# Mutations in a minibinder against a DUF2218 domain-containing protein

The target was a DUF2218 domain-containing protein from Rhodobacterales.

Target sequence: MESRAVFRTEKASQYIASLCQHFGRKVPAKTDGATGRIEFPFGQCSLKADAGALELTVAADDRADLEKAAEVVGSHLERFAFRENPEITWHTAEAPTATR

Starting binder sequence: GEEDEEDEAEIRRLARLGRSPRPHEARPDFRFTLLLLEHKLKKASGAAARRIRRKIRRVRALFRPFLERMRAARAARRRRQ

Backbone model:
């Protein structure tokens, strides 16, 4: 399952660095400046700086863990981006359904 | 072990953050630490699970006064505006 958010900002690379540095104290995290990746025990997060935006993608095996990943990433981003009055809205892609 | 030492160091860090004058910065840290501990608890049993539950209780006890300080700080800020 995946959920995505886009935050318009001129500081996307700075936020990627801050998030990866912060989370990297406790979980695997890395960045090359324009992208980042964080490995939570309950899911994963990919980050990308592109065209005046920060693109966020969280992934997990089930909805409960997906919501945890989105909450953790979103709240930490809101902290770093406090002065920009961020409103992080997540959009979840549905997994393929098996049978009716 | 090494995992227990890391957990103790994080709990001490959270205690210091709970005394911070910037309470909004600490809430995500408390929540993230609880989620990590809760995930570990799902995989644990016996004595390991009891140790993790004690750590969760300690973090929650630190978190309650922090939430009260955060609410007070927000109310004071609104009164100045």
């Amino acid at each position: 399952m995946e959920s995505r958010a886009v935050f318009r900002t001129e500081k996307a690379s700075q936020y990627i660095a801050s998030l990866c540095q912060h989370f990297g104290r406790k979980v695997p995290a890395k960045t090359d400046g324009a992208t980042g990746r964080i490995e939570f025990p309950f899911g994963q997060c990919s980050l990308k700086a592109d065209a005046g935006a920060l693109e966020l993608t969280v992934a997990a095996d089930d909805r409960a863990d997906l919501e945890k990943a989105a909450e953790v990433v979103g709240s930490h981003l809101e902290r770093f981006a406090f002065r920009e009055n961020p409103e992080i809205t997540w959009h979840t892609a549905e997994a393929p359904t098996a049978t009716r | 072990g090494e995992e227990d030492e890391e957990d103790e160091a994080e709990i001490r860090r959270l205690a210091r953050l709970g005394r911070s004058p910037r309470p909004h910065e600490a809430r995500p840290d408390f929540r993230f630490t609880l989620l990590l501990l809760e995930h570990k608890l799902k995989k644990a049993s016996g004595a390991a699970a009891r140790r993790i539950r004690r750590k969760i209780r300690r973090v929650r006890a630190l978190f309650r006064p922090f939430l009260e300080r955060m609410r007070a700080a927000r109310a004071a800020r609104r009164r100045r505006q």

All structures and binding outcomes described here were computed, not measured.

## R31H, F32M and L36E

Mutating the binder with R31H, F32M and L36E sharply reduced predicted binding. Originally, on the binder's second helix, R31 formed a salt bridge with target E71, F32 nestled among target F23, K26, V27, F40, V72 and H76, and L36 met target K26 and P41. The variant could not be placed reliably, leaving the cause unresolved.

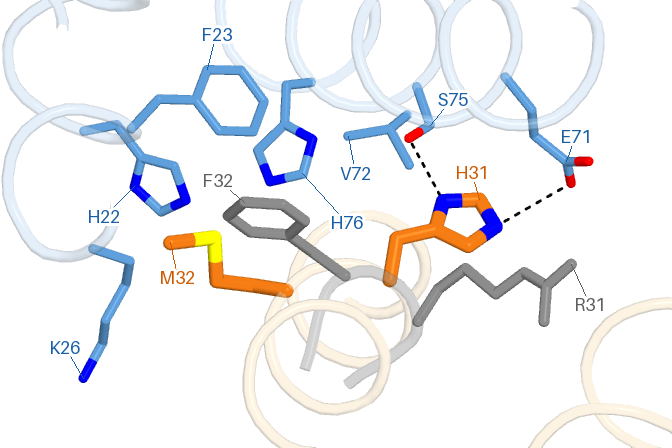
F32M and R31H near target F23, E71 and H76, with old side chains gray, new ones orange and target residues blue. Here and below, any dashes link polar atoms that lie close in one sampled model; a bond that most other predictions lack is treated as absent in the text.

## T33L, L35I and R77L

T33L, L35I and R77L were predicted to be tolerated, and the starting design remained the baseline. Isoleucine preserved leucine's contacts with target F42 and K68, as might be expected of a similar hydrophobic residue. Neither of the new leucines engaged the target consistently.

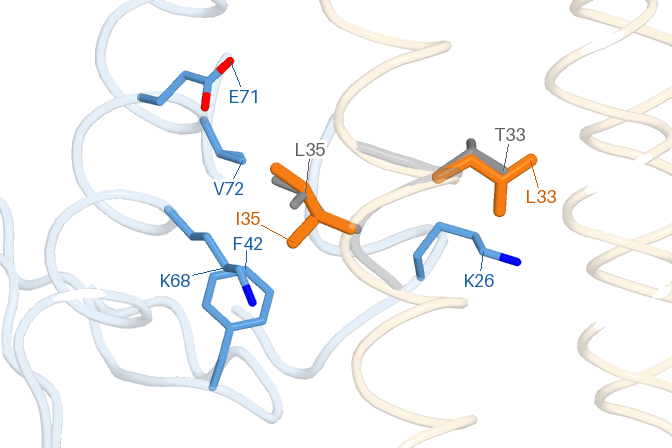
L35I and T33L with target K26, F42 and K68.

## H24G, R31M and F32L

With H24G, R31M and F32L, computed binding went down. Methionine still touched target E71 but could not form a salt bridge, while L32 lost target V27 and H76, suggesting that it filled the largely hydrophobic pocket less well. Binder loop position 24 made no lasting contact in either form.

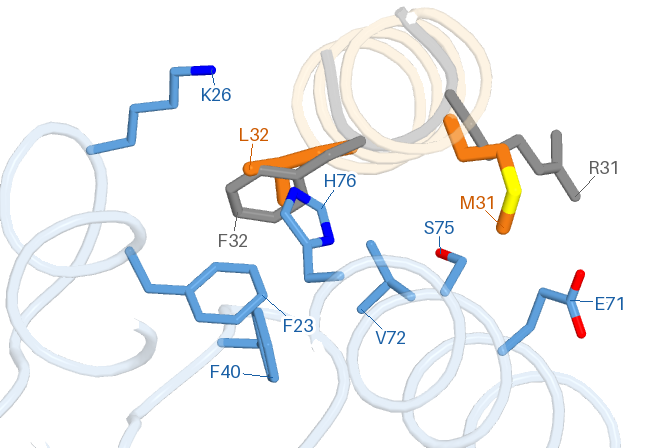
F32L and R31M with target F23, F40, E71 and H76.

## R13N, E25S and L35Q

Predicted affinity was far lower after R13N, E25S and L35Q. Binder R13 had sat near the like-charged target R25 and K26, and the backbone of binder E25 had hydrogen-bonded to target R79. A polar glutamine beside target F42 may have been costly, but no dependable binding arrangement emerged to confirm this.

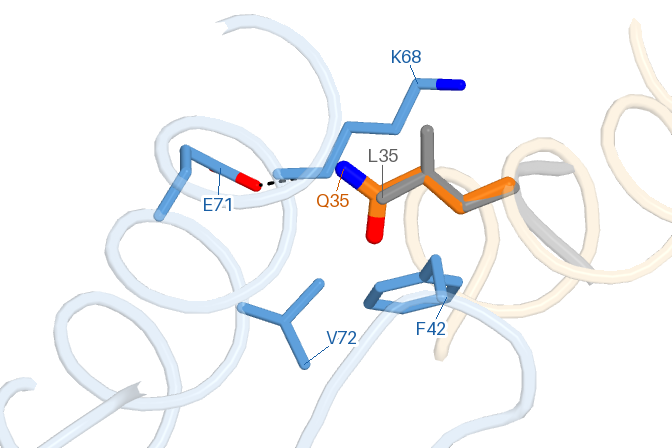
L35Q beside target F42, K68 and V72.

## R27E, R31L and L35A

The predicted effect of R27E, R31L and L35A was positive, and this variant became the baseline. L31 lay against target E71 without the old salt bridge, A35 still reached target F42 and K68, and E27 stayed clear of the interface. Salt bridges appeared between binder E38 and target K68, and between binder K42 and target D62. The smaller alanine may have let the helix settle more favorably, although no mutation was tested alone.

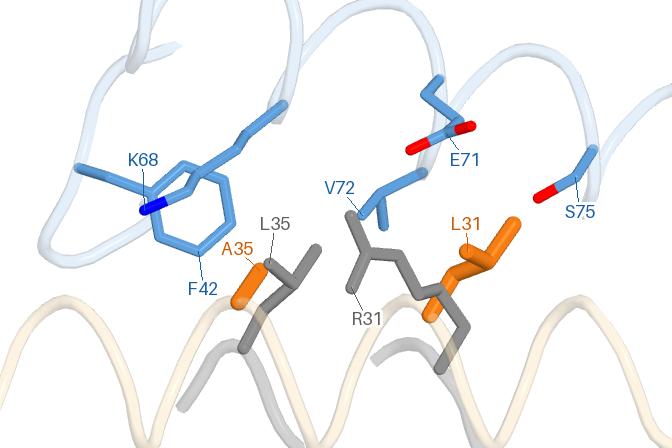
L35A and R31L with target F42, K68 and E71.

## E25K, F32Y and H39I

E25K, F32Y and H39I were predicted to be damaging. Y32 lost contact with target K26 and brought a hydroxyl into a mostly nonpolar pocket. I39 stayed against target P41 and F42 but lacked histidine's hydrogen bond to the P41 backbone. Either could have contributed, whereas K25 kept its backbone bond to target R79.

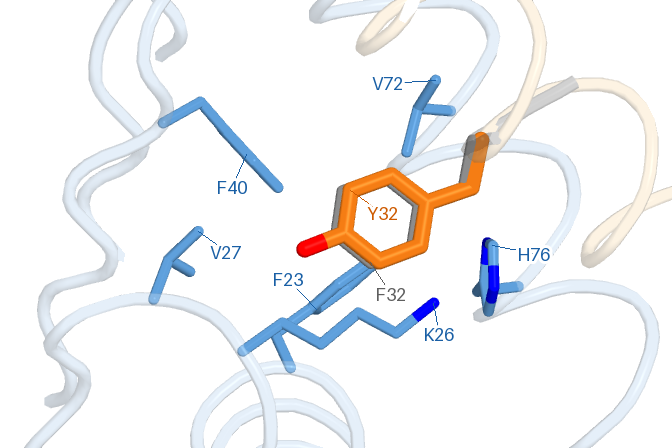
F32Y among target F23, K26, F40 and H76.

## E10T, H24S and H39Y

Predicted binding was essentially unchanged by E10T, H24S and H39Y, and the baseline stood. On the binder's first helix, T10 replaced a salt bridge to target K26 with a hydrogen bond, while S24 remained unengaged. Y39 covered target P41 and F42 without bonding to the backbone, suggesting that this bond was dispensable.

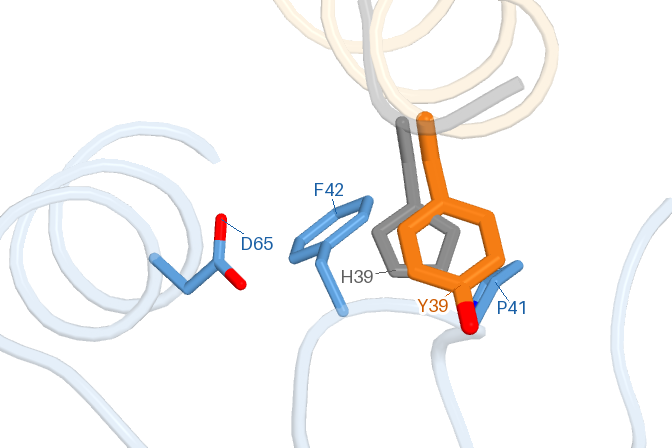
H39Y beside target P41 and F42.

## H39W, S45R and P65A

Computed binding went up with H39W, S45R and P65A, which were all carried forward. Tryptophan offered target P41 and F42 a broader ring, and binder H24 gained contact with target F82, although binder E10 and K42 lost their salt bridges. R45 and A65 made no stable target contact, but replacing proline could have steadied the binder's third helix.

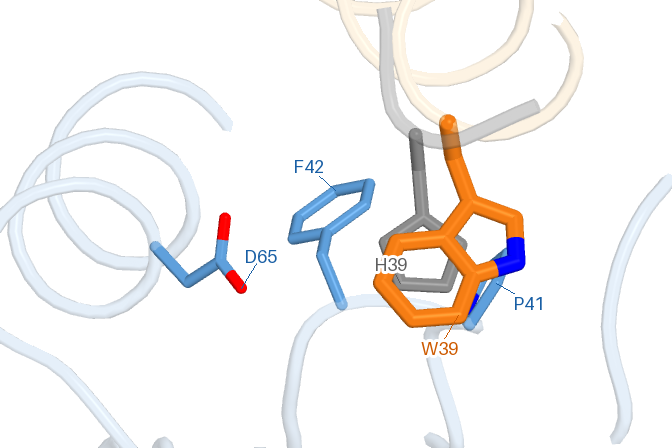
H39W beside target P41 and F42.

## E10G, L31I and E38L

E10G, L31I and E38L lowered predicted affinity. L38 gave up the salt bridge to target K68, a plausible cause. I31 added contact with target V72, but both isoleucine and glycine favor helices less than the residues they replaced. Binder position 10 had only grazed target K26.

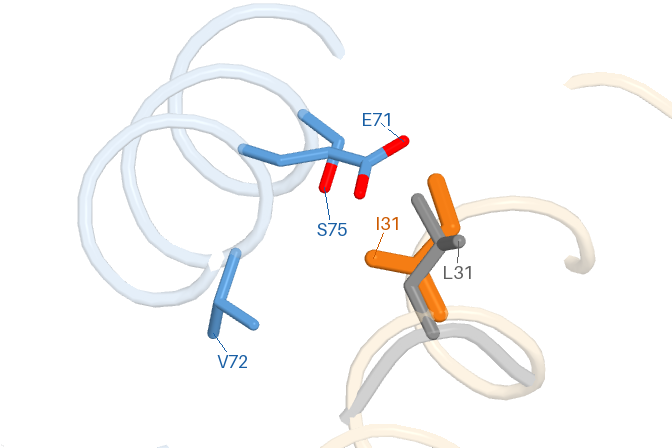
L31I with target E71, V72 and S75.

## E25H, F32M and E38R

For E25H, F32M and E38R, the predicted effect was strongly negative. M32 no longer reached target K26 or H76, and R38 put a positive charge against target K68 in place of a salt bridge. These changes apparently outweighed any benefit from H25 resting against target R79.

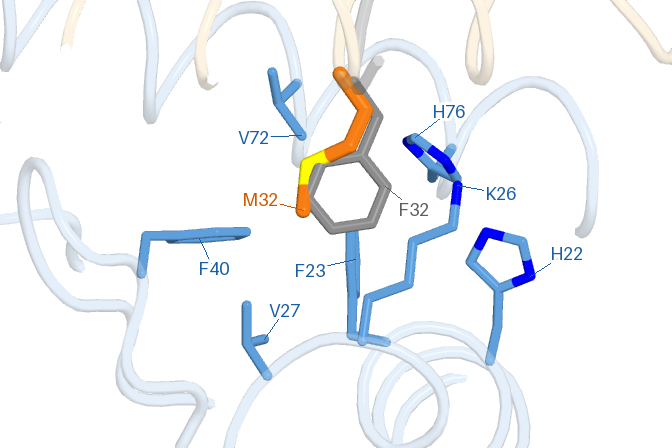
F32M among target F23, K26, V72 and H76.

## H24G, F32L and W39H

Predicted binding was reduced by H24G, F32L and W39H. G24 lost target F82, and L32 lost target K26 and H76, while H39 restored the hydrogen bond to the backbone of target P41. H24G and F32L had also occurred together in an earlier unfavorable variant, so their effects could not be separated.

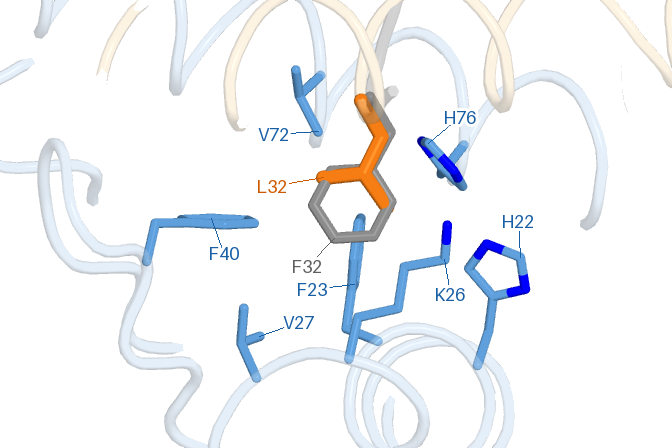
F32L among target F23, K26, F40 and H76.

## E25D, F32E and A35G

E25D, F32E and A35G were predicted to be highly damaging. E32 formed hydrogen bonds to target H22 and H76 and a salt bridge to target K26, but these probably could not repay the cost of burying a charge beside target F23 and V72. G35 scarcely reached target F42 and K68, while D25 retained the backbone bond to target R79.

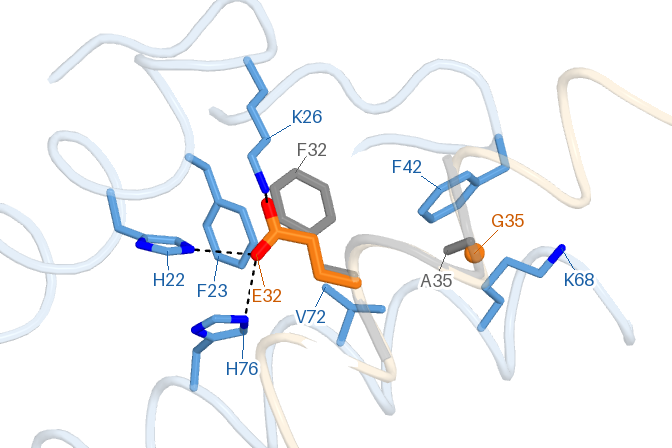
F32E and A35G with target H22, K26, F42 and H76.

## E10K, L31Q and W39Y

Computed binding fell steeply with E10K, L31Q and W39Y. The contacts did not explain this well: Q31 gained hydrogen bonds to target E71 and S75, Y39 bonded to the backbone of target P41, and K10 only brushed target K26. Since Y39 had been tolerated earlier, the loss of hydrophobic L31 or the charge reversal at position 10 seemed likelier causes.

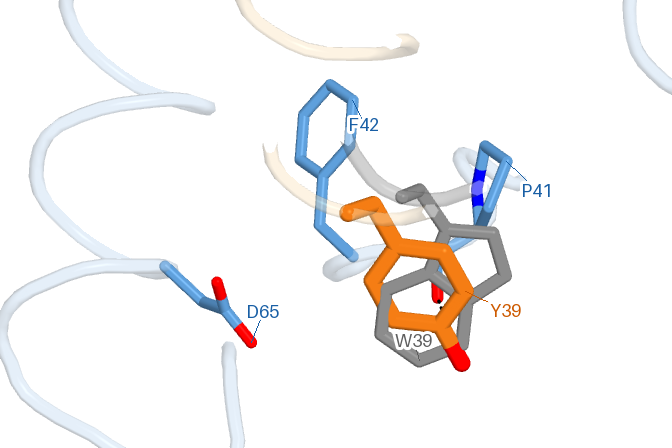
W39Y beside target P41 and F42.

## D29L, L31I and F32M

Predicted affinity was much lower with D29L, L31I and F32M. L29 abolished a salt bridge to target R79, and binder E25 also lost its backbone bond to that arginine. M32 lost target F40, while I31 again added target V72. Weakening both the polar anchor and the pocket plausibly explained the decline.

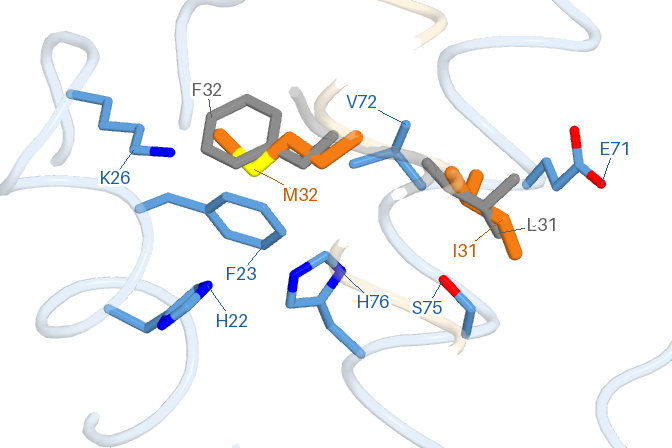
F32M and L31I with target F23, E71, V72 and H76.

## W39H, R45S and A61R

W39H, R45S and A61R left predicted binding about the same, so the baseline was kept. H39 touched target P41 and F42 and bonded to the P41 backbone, while S45 and R61 had no persistent target partner. Two of these mutations reversed earlier ones, suggesting that neither W39 nor R45 was essential to the earlier gain.

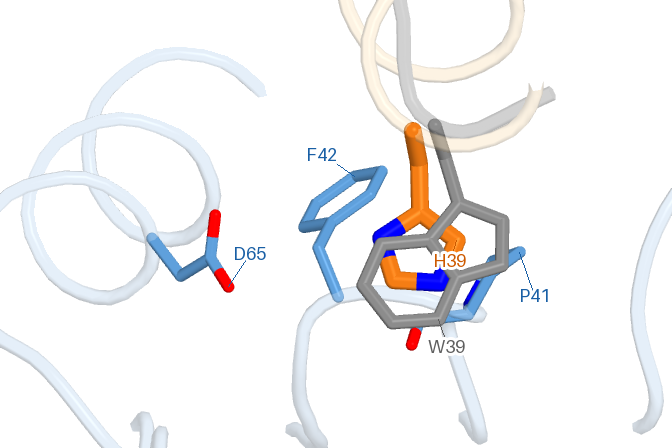
W39H beside target P41 and F42.

## E25S, I52A and A73L

Predicted binding was improved by E25S, I52A and A73L, and all three were retained. S25 kept the hydrogen bond to target R79, which relied on the binder's backbone. A52 and L73, on the third helix, did not engage the target, and binder H24 lost target F82. The contacts therefore left the gain unexplained.

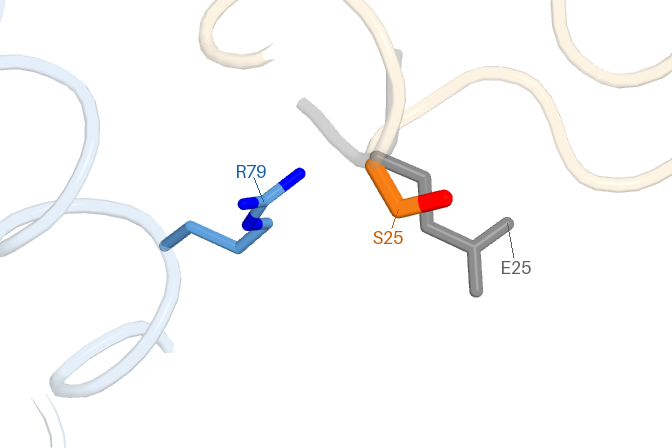
E25S beside target R79.

## The resulting design and the target's preferences

This last variant was the best overall, with a confidently modelled interface and far better predicted binding than the starting design. It carried E25S, R27E, R31L, L35A, H39W, S45R, I52A, P65A and A73L.

Final binder sequence: GEEDEEDEAEIRRLARLGRSPRPHSAEPDFLFTLALLEWKLKKARGAAARRARRKIRRVRALFRAFLERMRALRAARRRRQ

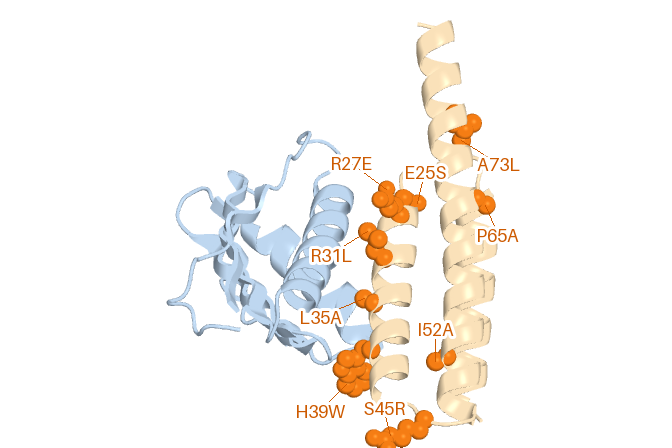
The final complex, with the target pale blue, the binder pale orange and side chains that differ from the start as orange spheres.

The predictions favor an interface carried by the binder's second helix, with phenylalanine at position 32 among target F23, K26, F40, V72 and H76. Every variant replacing it fared worse, though always alongside other mutations. Around it, they favor leucine at binder position 31 against target E71, alanine at 35 against target F42 and K68, and an aromatic ring at 39 over target P41 and F42. Binder P28, against target S75, H76 and R79, and L36, against target P41, complete this surface.

At the edges, the favored designs pair acidic binder residues 29 and 38 with target R79 and K68, and the final design also pairs binder K42 with target D65. Binder position 25 bonds to target R79 through its backbone, which several side chains allowed. The predictions argue against replacing F32, putting glutamine at 31 or 35 or glycine at 35, and removing the negative charge at 29 or 38.